Student: The target is acyl-coenzyme A thioesterase THEM4 from Nocardia, and the binder is a 64-residue minibinder.
Target: MTSTLPEDHTGASLPPHQDRCFGCGPGNSAGLGIAFTRAQDGIVGVLTLDERHQGAPGVAHGGVVAAALDEAAGSALLPLGLPAVTAQLDVSYHAPVPIGRTLTVRSRLDERAGRKLRITAELELDGSVVARARVLFIEVPAEHFLANGAAPGDLPALGI
Starting binder: MPGVTEADWRTVERFAEMYDRGEVTYDETFDLMKAAGLPVDSKNAAMNLMMAGDVRSENERRAQ

Modelled complex:
């Protein structure tokens, strides 16, 4: 006996949540430019880092790795239409992340408990996890974004 | 948080639970926090205090 998921959006592109986002914004020349697509149980993005992103020579800065993981975690919420903010980002680094290599970042929503959204994100090189994040997002009303700098229409991927 | 006691955090938690259950609105949550003497001067500050409470209880959950 097999069952088919109601909808299979695997491979569908996600829009950037705004043009100048550090993680996914195509218009941010200082950013990571990650383009995300739907995966079977979450989202996946592909990125290659360059010398602007390094900490120690040839190795990505740990904060850049954290930014990629946070962006993947937040992007997992876009298909669900859940405006939310990062409340806690807990990263473990398993191996150095080299500059110039193709990386995959994946995330999925593990649990929703009221406003709390618990997400696991993983950064992979050659099929091995090199960094992992446990992320707590808190769902917030649109008024929160408008109170902290957004204007109507600034965050269209979140309906704001 | 300056001026927020352990008893205050329990109060923040109660209001957050009421908000999550739909018993109070965003505006009403701010009013309740103000009336309880919590250090909030705007709806944005009230939401921030609730989120700080959420992190506190998540840390407690993870420690168990």
């Amino acid at each position: 006996m097999t069952s088919t998921l109601p909808e299979d959006h695997t491979g569908a592109s996600l829009p950037p949540h705004q043009d100048r986002c550090f993680g996914c914004g195509p218009g941010n020349s200082a950013g990571l430019g990650i383009a995300f697509t739907r995966a079977q149980d979450g989202i996946v993005g592909v990125l290659t880092l360059d010398e602007r992103h390094q900490g120690a020579p040839g190795v990505a800065h740990g904060g850049v790795v954290a930014a990629a993981l946070d962006e993947a975690a937040g992007s997992a919420l876009l298909p669900l239409g859940l405006p939310a903010v990062t409340a806690q980002l807990d990263v473990s680094y398993h191996a150095p992340v080299p500059i110039g290599r193709t990386l995959t970042v994946r995330s999925r929503l593990d649990e929703r408990a009221g406003r709390k959204l618990r997400i696991t994100a993983e950064l992979e090189l050659d099929g091995s996890v090199v960094a992992r994040a446990r992320v707590l997002f808190i769902e917030v009303p649109a008024e929160h974004f408008l109170a902290n700098g957004a204007a109507p229409g600034d965050l269209p991927a979140l309906g704001i | 948080m300056p001026g927020v006691t352990e008893a205050d955090w329990r109060t923040v938690e109660r209001f957050a639970e009421m908000y999550d259950r739909g018993e109070v609105t965003y505006d009403e949550t701010f009013d309740l926090m103000k009336a309880a003497g919590l250090p909030v001067d705007s709806k944005n500050a009230a939401m921030n205090l609730m989120m700080a409470g959420d992190v506190r209880s998540e840390n407690e959950r993870r420690a168990q």
Structures and outcomes alike are inferred from computed predictions, and none were measured.

Student: The first variant is R62->L, near the end of the binder's helix 3. R62 forms a salt bridge with the target's D90 but also sits against the target's R134, a like charge. Is the binder improved by this change?

Tutor: It appears not; predicted binding is about the same, so the starting design stays the parent. L62 has no steady contact with the target. Perhaps the lost attraction to D90 and the relieved repulsion from R134 roughly cancel.

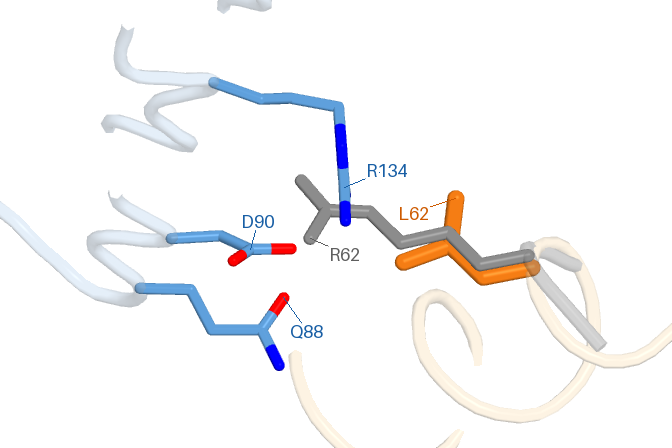
R62->L on the binder, with the old side chain in gray, the new one in orange and the target's Q88, D90 and R134 in blue. These views use one predicted model apiece and draw its polar contacts as dashes; a bond that most other predictions lack is treated as absent in the text.

Student: Next is M51->L/D54->M, both in the middle of helix 3. M51 packs against the target's V85 and I138. D54 forms a salt bridge with the target's R115 and lies against K116 and I138. Is predicted binding lower or higher after the two changes?

Tutor: Lower, by a plain margin, so the parent is unchanged. L51 now packs on the target's I138 and V140, while M54 keeps K116 and I138 but cannot pair with R115. Losing a negative charge beside a basic patch probably hurts, though the two changes were not separated.

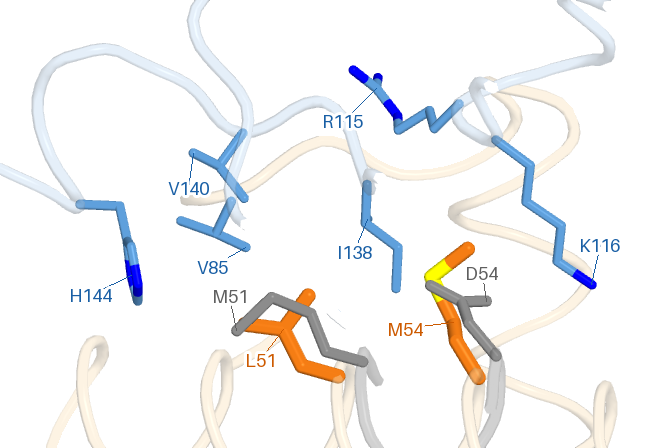
M51->L/D54->M on the binder, with the target's V85, R115, K116, I138, V140 and H144.

Student: Then A16->G/Y26->F. A16, on helix 1, makes only slight contact with the target's R115. Y26, on helix 2, packs on the target's P141 and E143. What is the direction of any change in binding?

Tutor: Upward: binding is predicted to improve, and this variant becomes the parent. G16 still only grazes R115, and F26 keeps P141 but gives up E143. One possible reason is that a ring without a hydroxyl suits the nonpolar proline better. The glycine came along with it, so the credit can't be assigned.

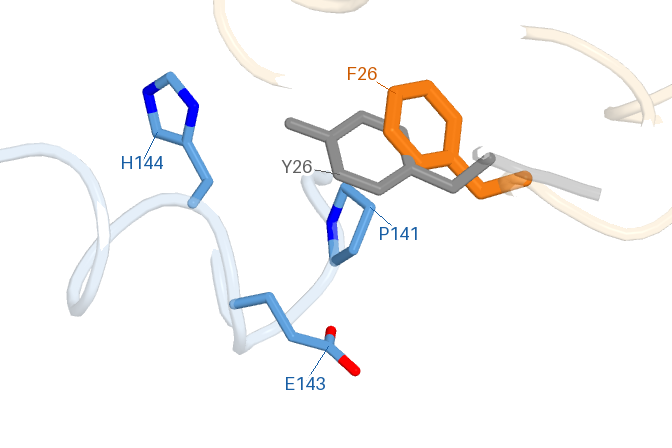
Y26->F on the binder, with the target's P141, E143 and H144.

Student: On that new parent, take D20->L/M47->D. D20, on helix 1, packs on the target's G114 and forms a salt bridge with R115. M47, on helix 3, packs on the target's V140, P141 and H144. Does this variant lose or gain affinity relative to the parent?

Tutor: It is predicted to lose affinity, and by a lot; the parent stays. L20 still touches G114 but has no charge to offer R115. D47 keeps P141 and H144, with a hydrogen bond to H144, but no longer packs on V140. The likely problem is a swap of characters: a greasy residue beside an arginine, and a charged one among nonpolar neighbors. Which change costs more is unknown.

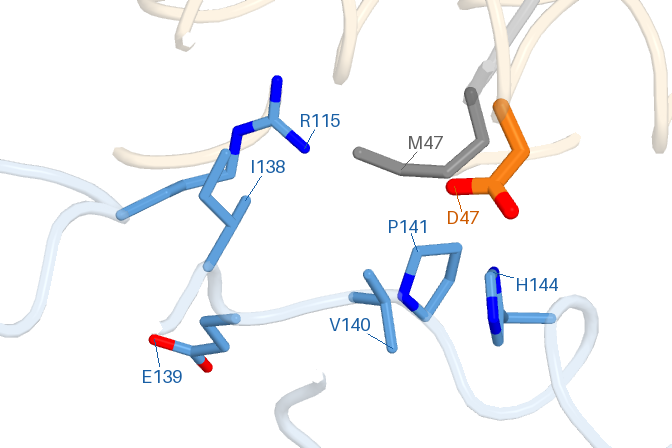
M47->D on the binder, with the target's R115, I138, E139, V140, P141 and H144.

Student: Now G16->A/D54->F. G16 has only its slight contact with the target's R115. D54 holds its salt bridge with R115, makes a backbone hydrogen bond to K116 and packs on I138. Is this pair likely to strengthen binding?

Tutor: No, it probably weakens it, and the parent stands. A16 has no steady contact. F54 packs on the target's K116 and I138, but the salt bridge with R115 is gone, and so is the one D20 made with that same arginine. As with methionine at 54, added bulk doesn't seem to replace the lost charge, though here too a second change is involved.

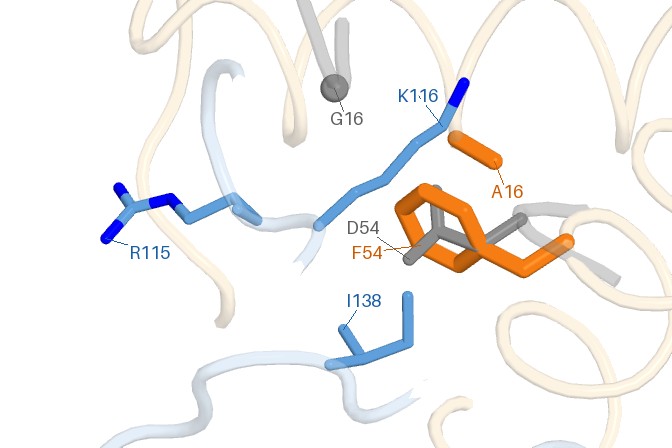
G16->A/D54->F on the binder, with the target's R115, K116 and I138.

Student: What about D20->P/R62->M? D20 still packs on the target's G114 and pairs with R115, and R62 still has its salt bridge with D90. Will the target be bound less tightly?

Tutor: Yes, much less tightly, according to the prediction, so the parent is kept. P20 packs on R115 without a charge to pair with it, and M62 only grazes the target's R134. Proline also tends to disrupt helices, so position 20 is the likelier source of the damage, but the pair was not split.

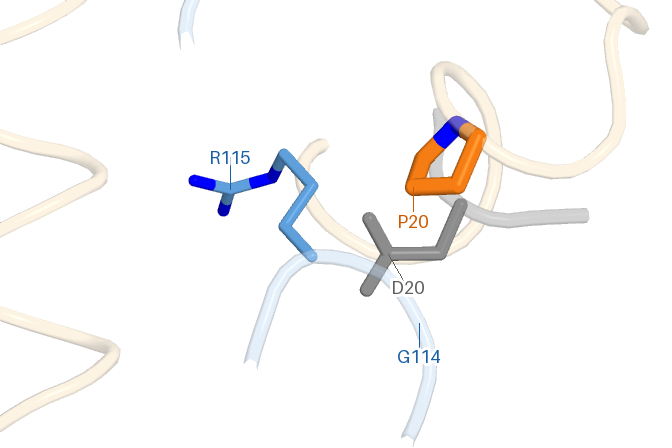
D20->P on the binder, with the target's G114 and R115.

Student: V55->I/E58->S comes next, both on helix 3. V55 packs on the target's Q88. E58 forms salt bridges with the target's K116 and R118 and packs on L136. Is the binder improved?

Tutor: It appears not; binding is predicted to worsen greatly, and the parent remains. I55 covers both A87 and Q88, a slightly wider contact. S58 manages only hydrogen bonds to Q88 and R118. The lost charge between two basic residues is a plausible cause, but I55 isn't cleared by this result.

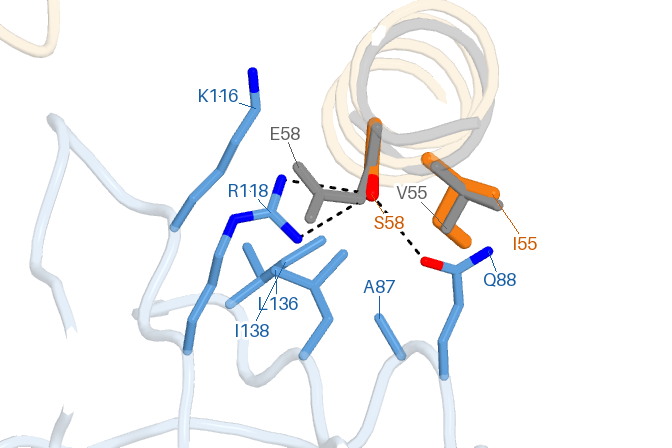
V55->I/E58->S on the binder, with the target's A87, Q88, K116, R118, L136 and I138.

Student: Then a single change, M51->I. M51 now packs only on the target's I138. Is predicted binding lower or higher?

Tutor: Higher, and the variant becomes the parent. I51 packs on the same I138, and nearby V55 picks up the target's A87. The contacts barely differ, so they explain little; a stiffer, branched side chain may simply suit this nonpolar spot.

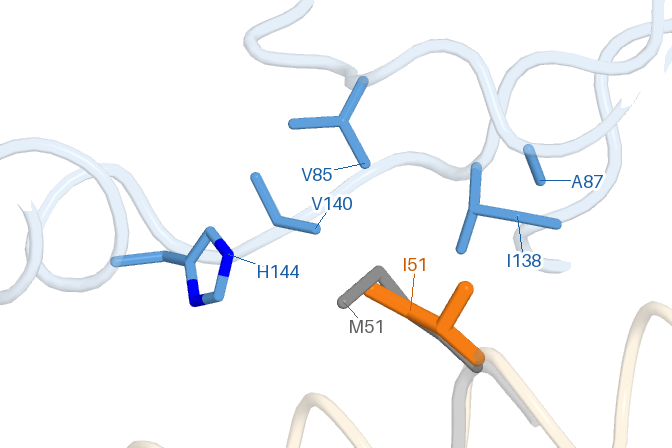
M51->I on the binder, with the target's V85, A87, I138, V140 and H144.

Student: From there, N44->Y/R62->L. N44, near the start of helix 3, hydrogen-bonds to the target's H144 and N148 and packs on A147. R62 has its salt bridge with D90 and its like-charged neighbor R134. Which way does binding move?

Tutor: Upward, by prediction, and this becomes the parent. Y44 packs on H144 and A147 and keeps a hydrogen bond to N148, while L62 has no steady contact. R62->L was roughly neutral on the starting design, so the tyrosine's larger aromatic surface is the likelier benefit, though N44->Y was not tried alone.

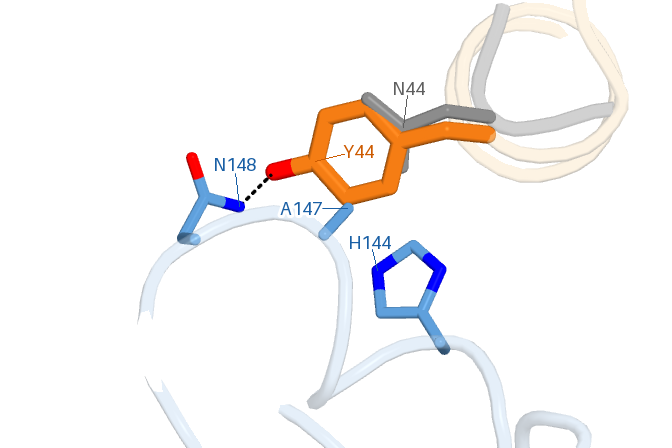
N44->Y on the binder, with the target's H144, A147 and N148.

Student: Now M50->Q/R61->E, both on helix 3. M50 packs on the target's R115. R61 packs on the target's R118 despite the like charge. Does the variant lose or gain affinity?

Tutor: The prediction is a large loss, so the parent holds. Q50 still packs on R115, and E61 even forms salt bridges with K116 and R118. On contacts alone that looks favorable, so they don't explain the result. Extra salt bridges are evidently no guarantee.

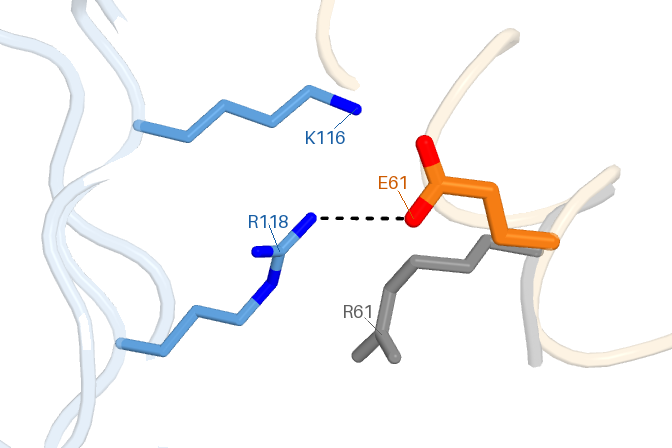
R61->E on the binder, with the target's K116 and R118.

Student: And M50->Y by itself, with M50 packing on the target's R115 as before? Is it likely to strengthen binding?

Tutor: No, the models suggest it weakens it severely, and the parent stays. Y50 still packs on R115, but D20 loses its contact with G114 and K43 its salt bridge with the target's E143. A bulky, rigid ring may fit poorly here. Nothing else was altered, so this loss does belong to position 50.

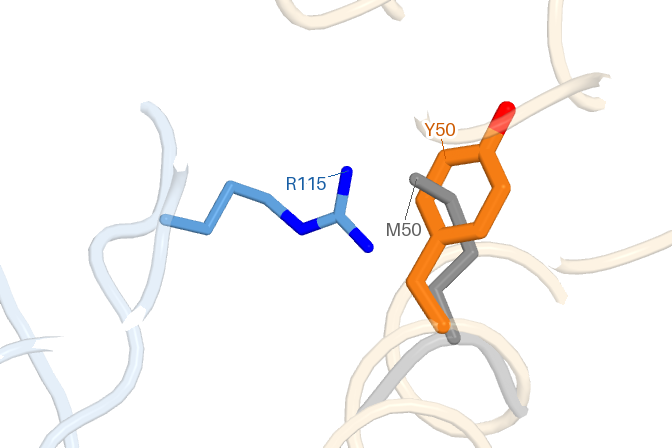
M50->Y on the binder, with the target's R115.

Student: E58->H is another single change. E58 bridges the target's K116 and R118 and packs on L136. Will the target be bound less tightly?

Tutor: Yes, far less tightly in the predictions, so the parent is retained. H58 packs on R118 and L136 and hydrogen-bonds to R118, but both salt bridges vanish. Histidine brings no negative charge to a basic patch, and here no second change shares the blame.

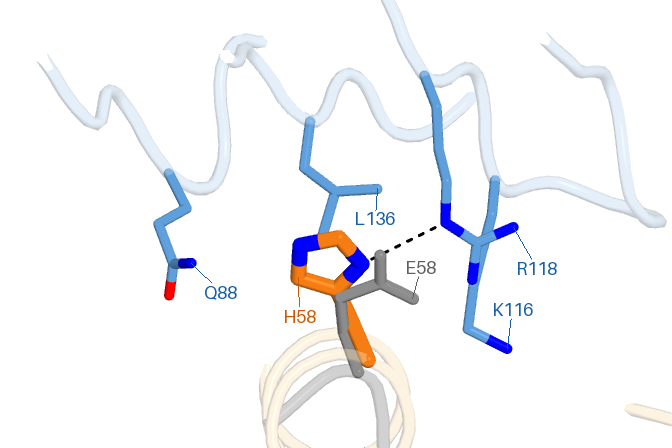
E58->H on the binder, with the target's Q88, K116, R118 and L136.

Student: Then I51->V/E58->D, which keeps the acid. I51 packs on the target's I138, and E58 has the contacts just described. Is the binder improved?

Tutor: It appears not; a large drop is predicted, and the parent is unchanged. V51 still packs on I138, and D58 keeps both salt bridges and L136. Their direct contacts therefore don't account for the loss. K43's salt bridge with E143 does disappear. Both new side chains are shorter, which may matter, but neither was tested alone.

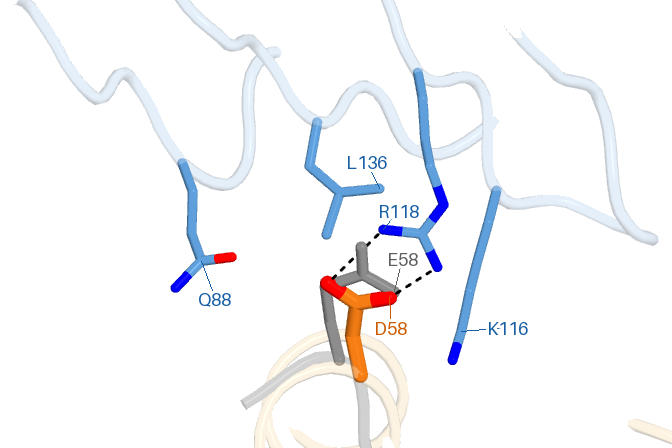
E58->D on the binder, with the target's Q88, K116, R118 and L136.

Student: Y44->H/N59->Y is next. Y44 packs on the target's H144 and A147 and hydrogen-bonds to N148. N59, late in helix 3, hydrogen-bonds to the target's Q88. Is binding lower or higher?

Tutor: Much lower, as modelled, so the parent stays. H44 retains all of Y44's contacts and adds a hydrogen bond to H144, whereas Y59 merely brushes Q88. Losing the polar link to Q88 is a plausible reason, but the smaller ring at 44 may contribute too.

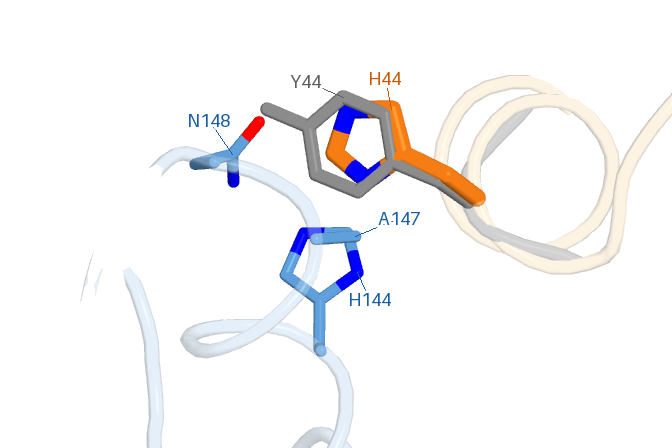
Y44->H on the binder, with the target's H144, A147 and N148.

Student: Now F26->Q/Y44->P. F26 packs on the target's P141, and Y44 has the same contacts as before. What direction does binding take?

Tutor: Downward, and steeply, in the predictions; the parent is kept. Q26 only skims P141 and E143, and P44 does little more with H144 and A147. Two aromatic contacts are lost together, and proline may also disturb the helix, so the blame can't be divided.

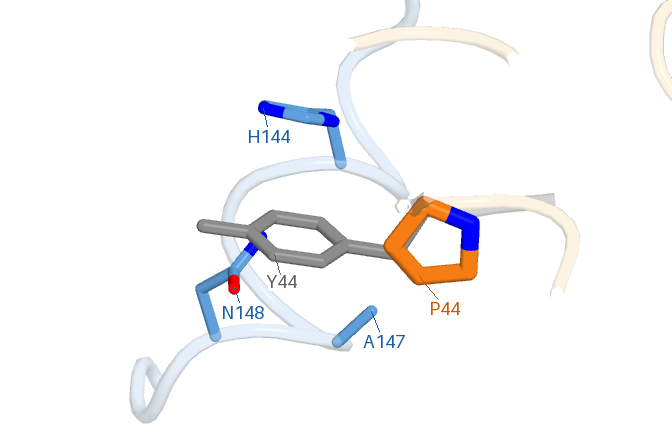
Y44->P on the binder, with the target's H144, A147 and N148.

Student: I51->M puts methionine back at 51, where I51 packs on the target's I138. Does the variant lose or gain affinity?

Tutor: It is expected to lose a great deal, so the parent holds. M51 still packs on I138, but V55 drops its contact with A87. This is the M51->I result in reverse, again as a single change, which strengthens the case for isoleucine over methionine here.

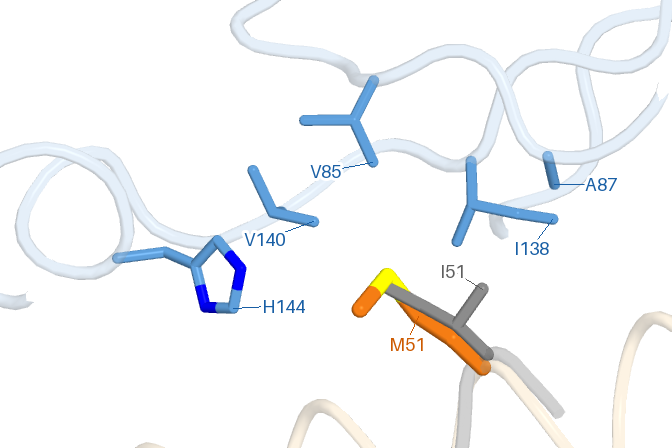
I51->M on the binder, with the target's V85, A87, I138, V140 and H144.

Student: And Y44->F/E58->Q? Y44 packs on the target's H144 and A147 and hydrogen-bonds to N148; E58 bridges K116 and R118 and packs on L136. Is that likely to strengthen binding?

Tutor: No, the prediction is much weaker binding, and the parent stays. F44 packs on H144, A147 and N148 but has no hydroxyl for the hydrogen bond. Q58 keeps L136 and a hydrogen bond to R118, but no salt bridge. Lost charge at 58 is a likely contributor; the share due to 44 is unknown.

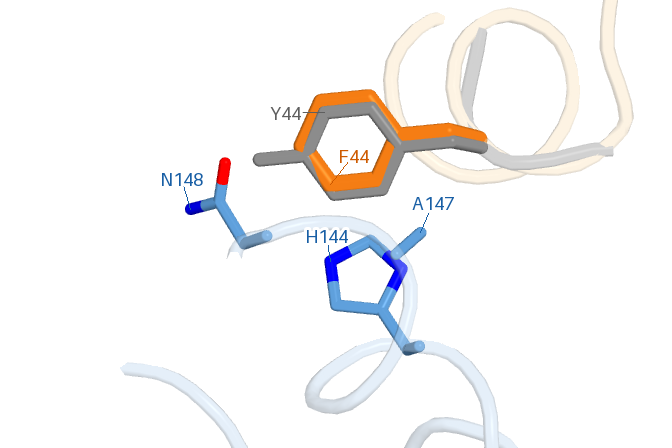
Y44->F on the binder, with the target's H144, A147 and N148.

Student: So which design is the overall best?

Tutor: The last parent, which carries A16->G, Y26->F, N44->Y, M51->I and R62->L. It is predicted to bind far better than the starting design.
Final binder: MPGVTEADWRTVERFGEMYDRGEVTFDETFDLMKAAGLPVDSKYAAMNLMIAGDVRSENERLAQ

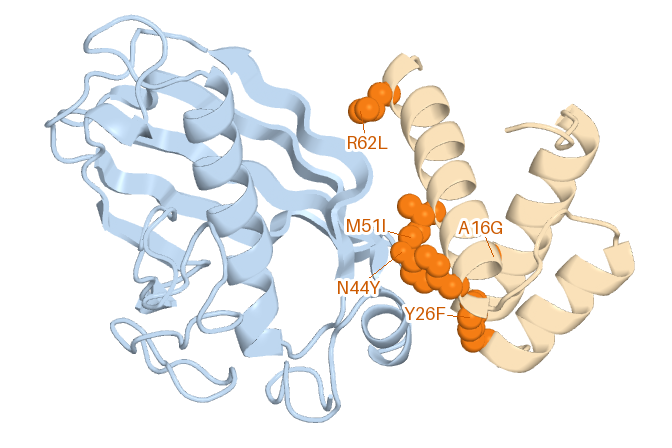
The whole final complex, with the target in pale blue, the binder in pale orange and the side chains that differ from the start as orange spheres.

Student: What does this target want from a binder, then?

Tutor: The predictions favor a helix 3 that changes character along its length. At its start, K43 pairs with the target's E143, and an aromatic that can also hydrogen-bond, Y44, covers H144 and A147 and reaches N148. Histidine, proline and phenylalanine at 44 all did worse, though always beside another change.

In the middle, nonpolar side chains suit I138, V140 and P141: M47 and I51, helped by F26 from helix 2. Isoleucine beats methionine at 51 in single changes both ways. M50, against R115, should not become tyrosine; glutamine is doubtful, having been tried only in a pair.

The target's basic patch, R115, K116 and R118, calls for acids at 20, 54 and 58. Glutamate at 58 is the firmest lesson: histidine alone is predicted to be very costly, and serine, glutamine and even aspartate fared badly in pairs. At 20 and 54, every uncharged replacement lost, but never in isolation. Further along, N59 is worth keeping for Q88, with the same caution.

Avoid trading these acids for bulk, or placing a charge at 47 among nonpolar neighbors. Don't count salt bridges as proof either, since R61->E gained two in a losing pair. Position 62 seems free to give up its charge, as leucine there was about neutral when tested alone.